# Fitting a minibinder to a bacterial HIT domain protein

A surface that mixes oily side chains, charged ones and exposed backbone is an awkward thing to bind. Covering the oily groups releases water favorably, but any polar group covered along with them needs a new partner. That was the problem posed by this site on a bacterial HIT domain-containing protein.

Target sequence: MKNCVFCQISRNQIKDPYRIIYSDKKYLAMLVLHPQTRGHFIVFPKSHFSNIKELENKEQFFRLVIKLAEEKTKRMRAPAYVLKLNNNVYLLDKDTMHVGHIHAHVIPMYSKEDLKRKPKQIPKKELSNIKKALISR

Starting minibinder, 70 residues: DDDDDEDDEEFLRRHPAARELFEAIKRAAEEVFGIERLRIEIEHDKTTLIITFKRLSLLGFRFELPPDFK

A script chose the swaps, and each design was built on the running best and compared with it. All structures and binding effects here came from computation rather than experiment. The starting binder had no reliably predicted position on the target.

## 1. Glu31 to Arg

Against the running best, swapping Glu31 to Arg was predicted to leave binding about unchanged. This reversed a charge on the binder's second helix, but neither version docked convincingly, so there were no contacts to compare. The starting design stayed.

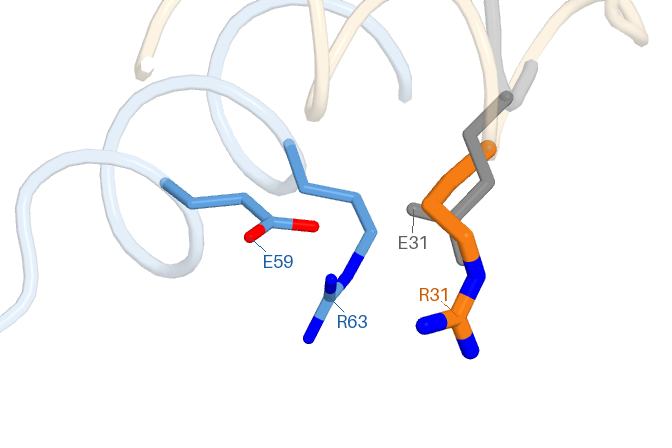
Glu31 to Arg near target Glu59 and Arg63, with the old side chain gray, the new one orange and target residues blue. Only one of the repeated predictions is pictured each time, with dashes for its possible hydrogen bonds; only those that persist from model to model count as bonds in the text.

## 2. Arg55 to Met

The modelled complex with the Arg55 to Met variant was about as tight as the running best. Trading a positive charge in a binder loop for a flexible, oily chain left the binder's placement unresolved, and the swap was dropped.

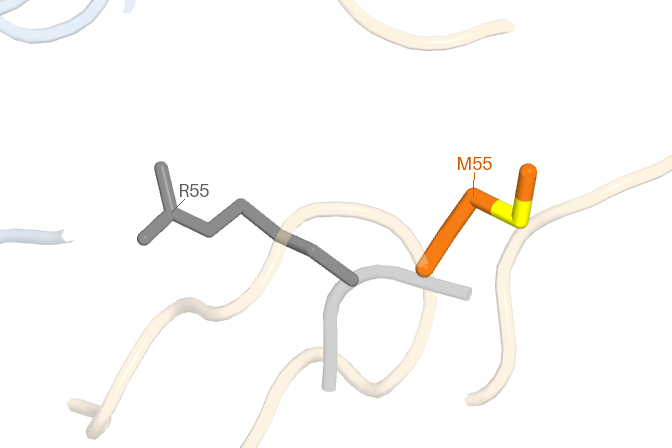
Arg55 to Met, with the old binder laid onto the new pose and no target residue close enough to draw.

## 3. Glu31 to Ser and Phe33 to Asn

Together, Glu31 to Ser and Phe33 to Asn did not appreciably alter predicted affinity. Both put small polar groups on the second helix. With still no dependable complex, the result said little about either position, and neither swap was kept.

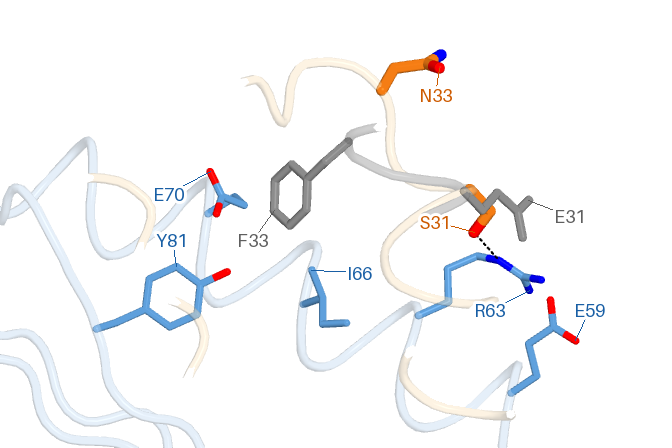
Glu31 to Ser and Phe33 to Asn, with target Glu59, Arg63, Ile66, Glu70 and Tyr81.

## 4. Ile25 to Pro

In the predictions, the Ile25 to Pro variant seemed to bind about as strongly as the running best. Proline usually disrupts a helix, but there was probably no established interface here for it to spoil. Ile25 remained in the second helix.

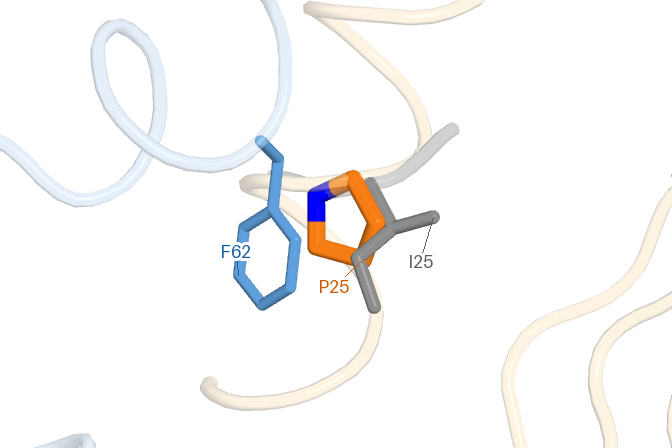
Ile25 to Pro beside target Phe62.

## 5. Ala17 to Leu and Arg39 to Glu

With Ala17 to Leu and Arg39 to Glu, the predicted interaction was strengthened. For the first time, the binder took up a well-defined position. Leu17, on its second helix, rested against target Ile52 and Lys53, while Glu39, in a loop, made no lasting contact.

Leucine reaches farther than alanine and could plausibly anchor the helix against isoleucine and the hydrocarbon stem of lysine. The charge reversal might also have helped indirectly, however, and neither swap was tested alone. Both entered the running best.

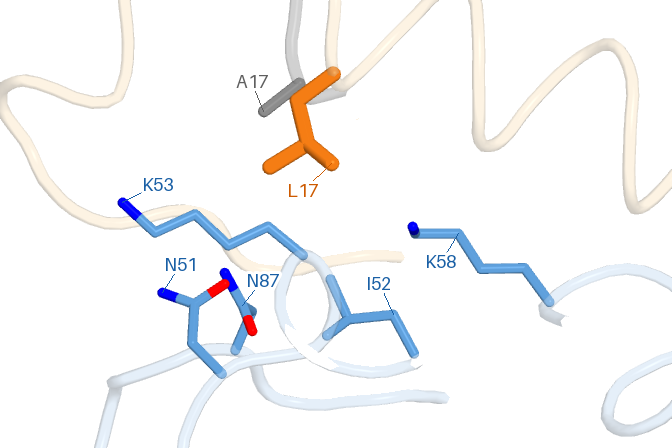
Ala17 to Leu among target Asn51, Ile52, Lys53, Lys58 and Asn87.

## 6. Ser57 to Ala

Ser57 to Ala was predicted to make the binder neither better nor poorer. This loop position lost a glancing contact with target Ala80, and binder Phe61 lost its contact with target Ile66. Neither seemed essential at this stage. Serine stayed.

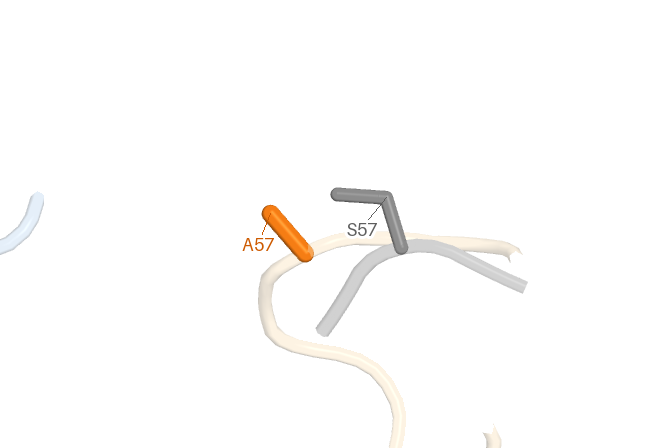
Ser57 to Ala, with no target residue near enough to show.

## 7. Phe61 to Gln

The Phe61 to Gln variant was computed to bind less tightly than the running best. From the binder's third strand, Phe61 had nestled against target Ile66 and Leu83. With glutamine, the binder could no longer be placed reliably, probably because a polar amide was a poor substitute for a ring on this oily patch. Phe61 was retained.

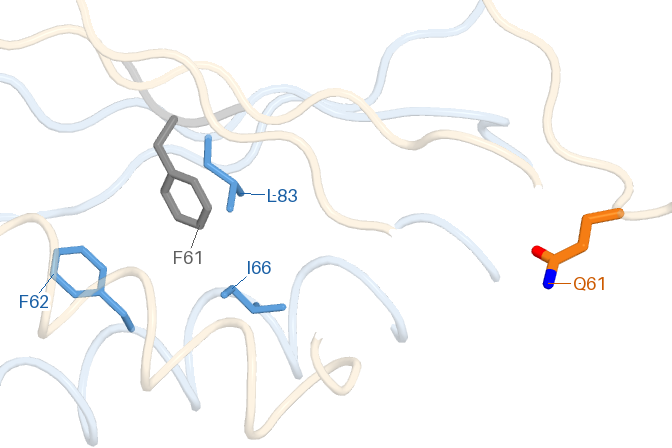
Phe61 to Gln, laid onto the earlier design's pose, with target Phe62, Ile66 and Leu83.

## 8. Gly60 to Ser

The Gly60 to Ser swap left predicted affinity about where it was. Gly60, on the third strand, had shared a backbone hydrogen bond with target Leu83, whereas serine only brushed that residue. The contacts did not explain why this cost so little. Glycine stayed.

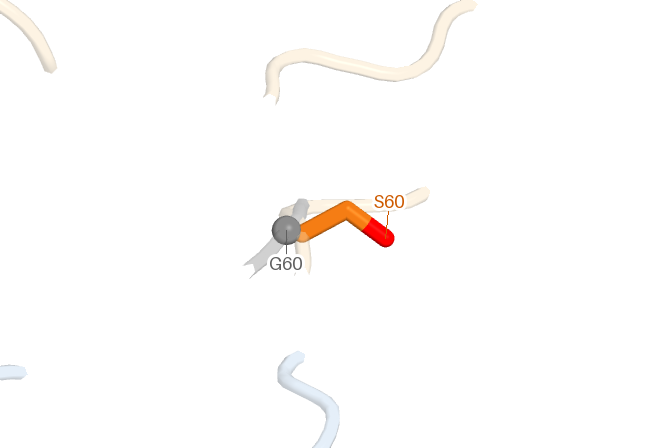
Gly60 to Ser, with no target residue within drawing range.

## 9. Leu58 to Glu

The Leu58 to Glu variant seemed, by prediction, to bind less strongly than the running best. Leu58, in a binder loop, had only grazed target Tyr81, yet its replacement left the docking uncertain. So light a contact hardly explained the loss, though bringing a charge toward a hydrophobic surface may have been costly. The swap was discarded.

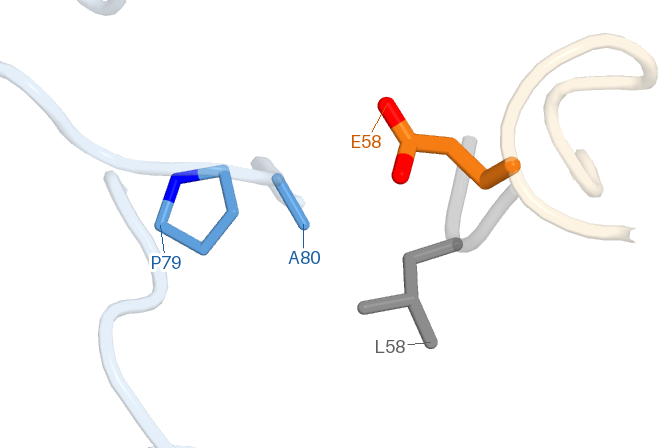
Leu58 to Glu, laid onto the earlier design's pose, with target Pro79 and Ala80.

## 10. Pro66 to Tyr

In the Pro66 to Tyr variant, the modelled interaction was greatly strengthened. Proline, in the loop after the third strand, had skimmed target Asn87 and Asn88. Tyrosine lay against target Val89 and Leu92, and binder Asp68 gained a salt bridge to target Lys53.

The broad ring probably covered oily surface beyond proline's reach, and removing proline's backbone constraint may have helped the loop settle. This became the running best.

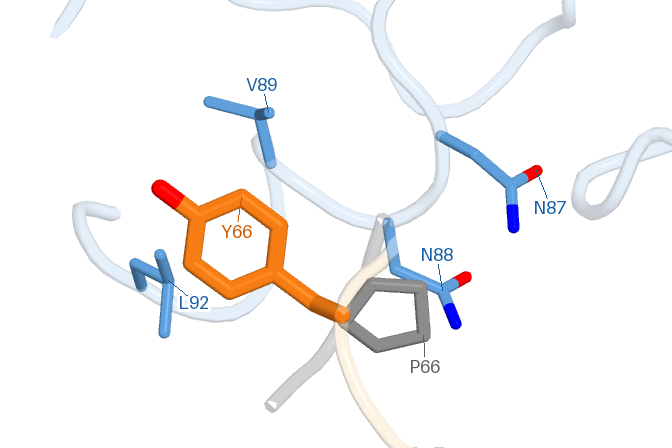
Pro66 to Tyr with target Asn87, Asn88, Val89 and Leu92.

## 11. Ser57 to Gly

Against the new running best, Ser57 to Gly was predicted to leave binding much the same. By now, Ser57 hydrogen-bonded to target Glu70 and met target Tyr81 through both packing and a backbone hydrogen bond. Glycine held none of these steadily.

Binder Leu59 also left target Ala80, and binder Glu31 lost both a salt bridge to target Arg63 and a close approach to the like-charged target Glu59. Relief of that repulsion may have offset some losses, but the contacts did not fully explain the tie. Serine again stayed.

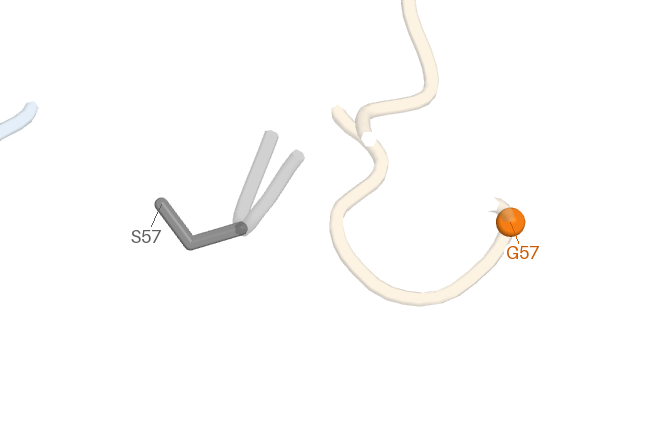
Ser57 to Gly, with the old binder laid onto the new pose and no target residue close enough to appear.

## 12. Arg27 to Glu

The computed complex with the Arg27 to Glu variant held about as tightly as the running best. Either residue on the second helix leaned against target Glu59, suggesting that charge mattered little here. Binder Glu31 again lost both its attraction to target Arg63 and its repulsion from target Glu59, which may have cancelled out. Arg27 was kept.

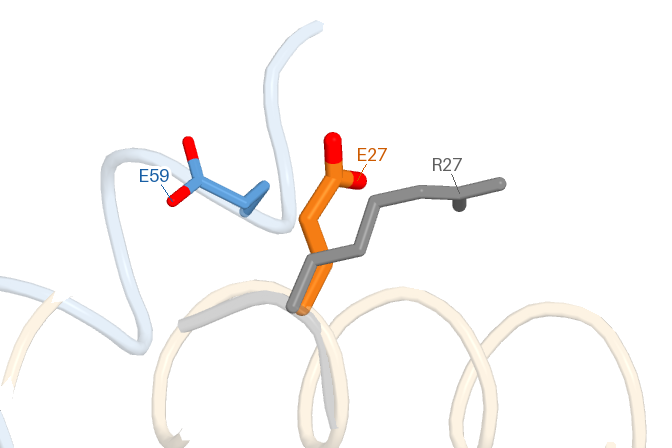
Arg27 to Glu beside target Glu59.

## 13. Ala24 to Gln and Phe33 to Pro

Combining Ala24 to Gln with Phe33 to Pro sharply decreased predicted affinity, and no trustworthy complex emerged. On the second helix, Ala24 had fitted against target Lys58, Glu59 and Phe62, while Phe33 had covered target Ile66 and Glu70.

Glutamine may have been too bulky, and proline both removed a ring and risked distorting the helix. Either could have done the damage, and both were dropped.

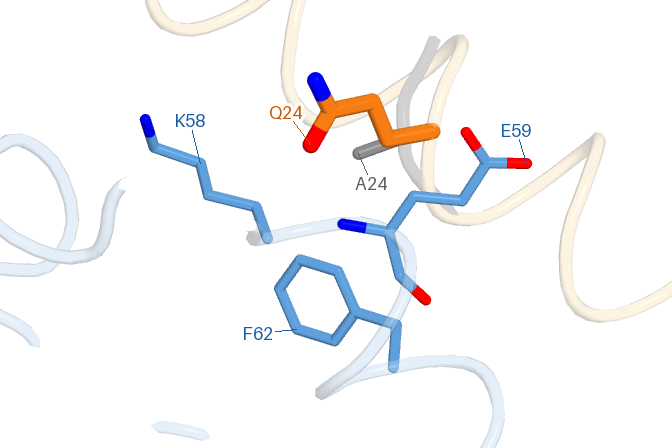
Ala24 to Gln with target Lys58, Glu59 and Phe62.

## 14. Phe63 to Met

In the model, the Phe63 to Met variant seemed to bind far more strongly than the running best. Yet this third-strand position lost contact: phenylalanine had pressed against target Phe62 and Leu85, while methionine scarcely reached Leu85.

The gain appeared nearby, where binder Phe61 now met target Leu85. Perhaps the slimmer, more flexible methionine let its neighbors seat better. Met63 was carried forward.

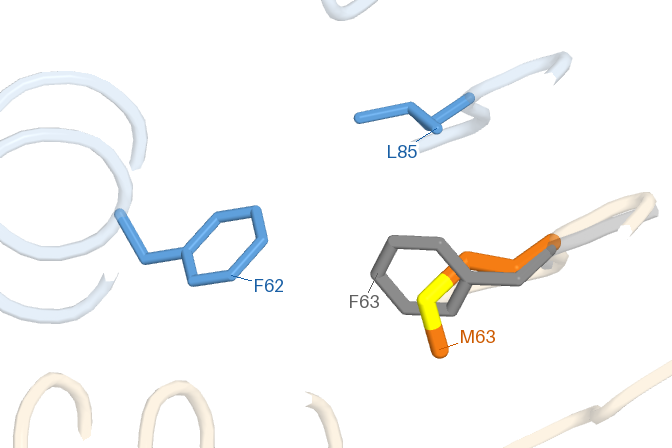
Phe63 to Met with target Phe62 and Leu85.

## 15. Ala28 to Arg

In the Ala28 to Arg variant, the predicted interaction was severely weakened. Ala28, on the second helix, had tucked against target Phe62 and Arg63, and with arginine the binder lost its defined position. A long, positive side chain probably crowded the helices while approaching a like charge. Alanine remained.

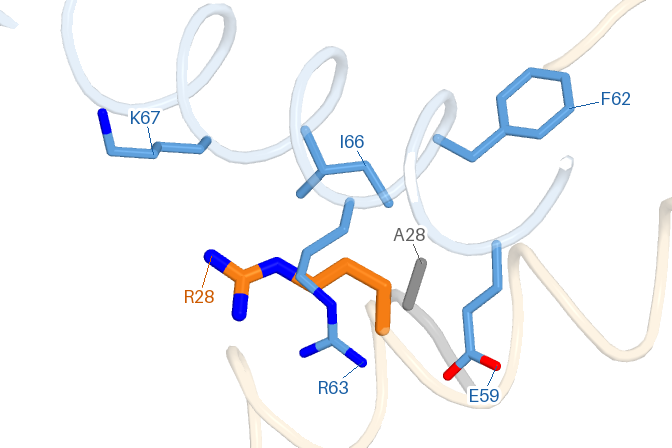
Ala28 to Arg among target Glu59, Phe62, Arg63, Ile66 and Lys67.

## 16. Glu64 to His

Glu64 to His was predicted to make a much poorer binder. This third-strand position kept its backbone hydrogen bonds to target Leu85 and Asn87 and its contact with target Asn86, losing only its contact with target Val89. That seemed too little to explain so large a drop, and losing the negative charge may also have mattered. Glu64 stayed.

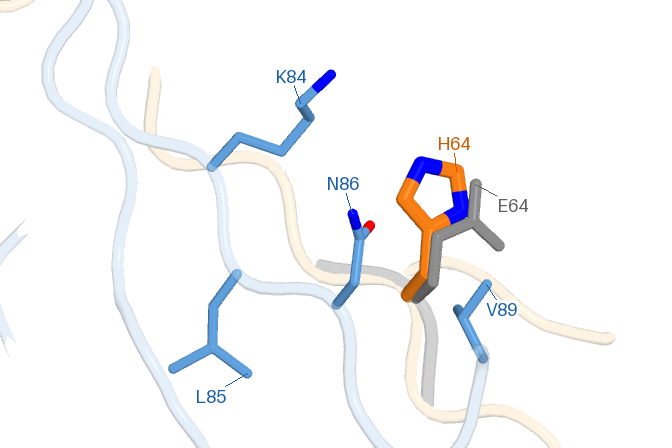
Glu64 to His with target Lys84, Leu85, Asn86 and Val89.

## The resulting binder

Design 14 was the best overall, carrying Ala17 to Leu, Arg39 to Glu, Pro66 to Tyr and Phe63 to Met. It was predicted to bind far better than the start, with a confidently modelled interface.

Final sequence: DDDDDEDDEEFLRRHPLARELFEAIKRAAEEVFGIERLEIEIEHDKTTLIITFKRLSLLGFRMELYPDFK

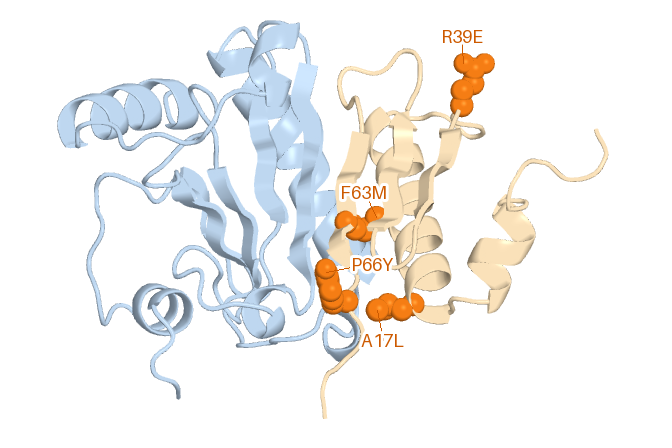
The final complex, with the target pale blue, the binder pale orange and side chains that differ from the start as orange spheres.

## What this target wants

The predictions favored a binder helix lying across the target's helical surface. Hydrophobic binder residues Leu17, Leu21, Ile25, Val32 and Phe33 together covered target Ile52, Phe62 and Ile66, with small alanines at binder positions 24 and 28. Binder Glu20, Arg27 and Glu31 added salt bridges, though the charge at 27 seemed negotiable when tested.

They also favored a binder strand and its flanking loops pairing with the backbone of target Tyr81, Leu83, Leu85 and Asn87. Along that stretch of the binder, the preferred side chains were hydrophobic at 58 and 61, flexible methionine over phenylalanine at 63, glutamate over histidine at 64, and a broad tyrosine ring at 66.

The predictions argued against glutamate at binder position 58, a polar amide at 61 and a bulky positive residue at 28. Glutamine at 24 and proline at 33 were disfavored too, at least in combination.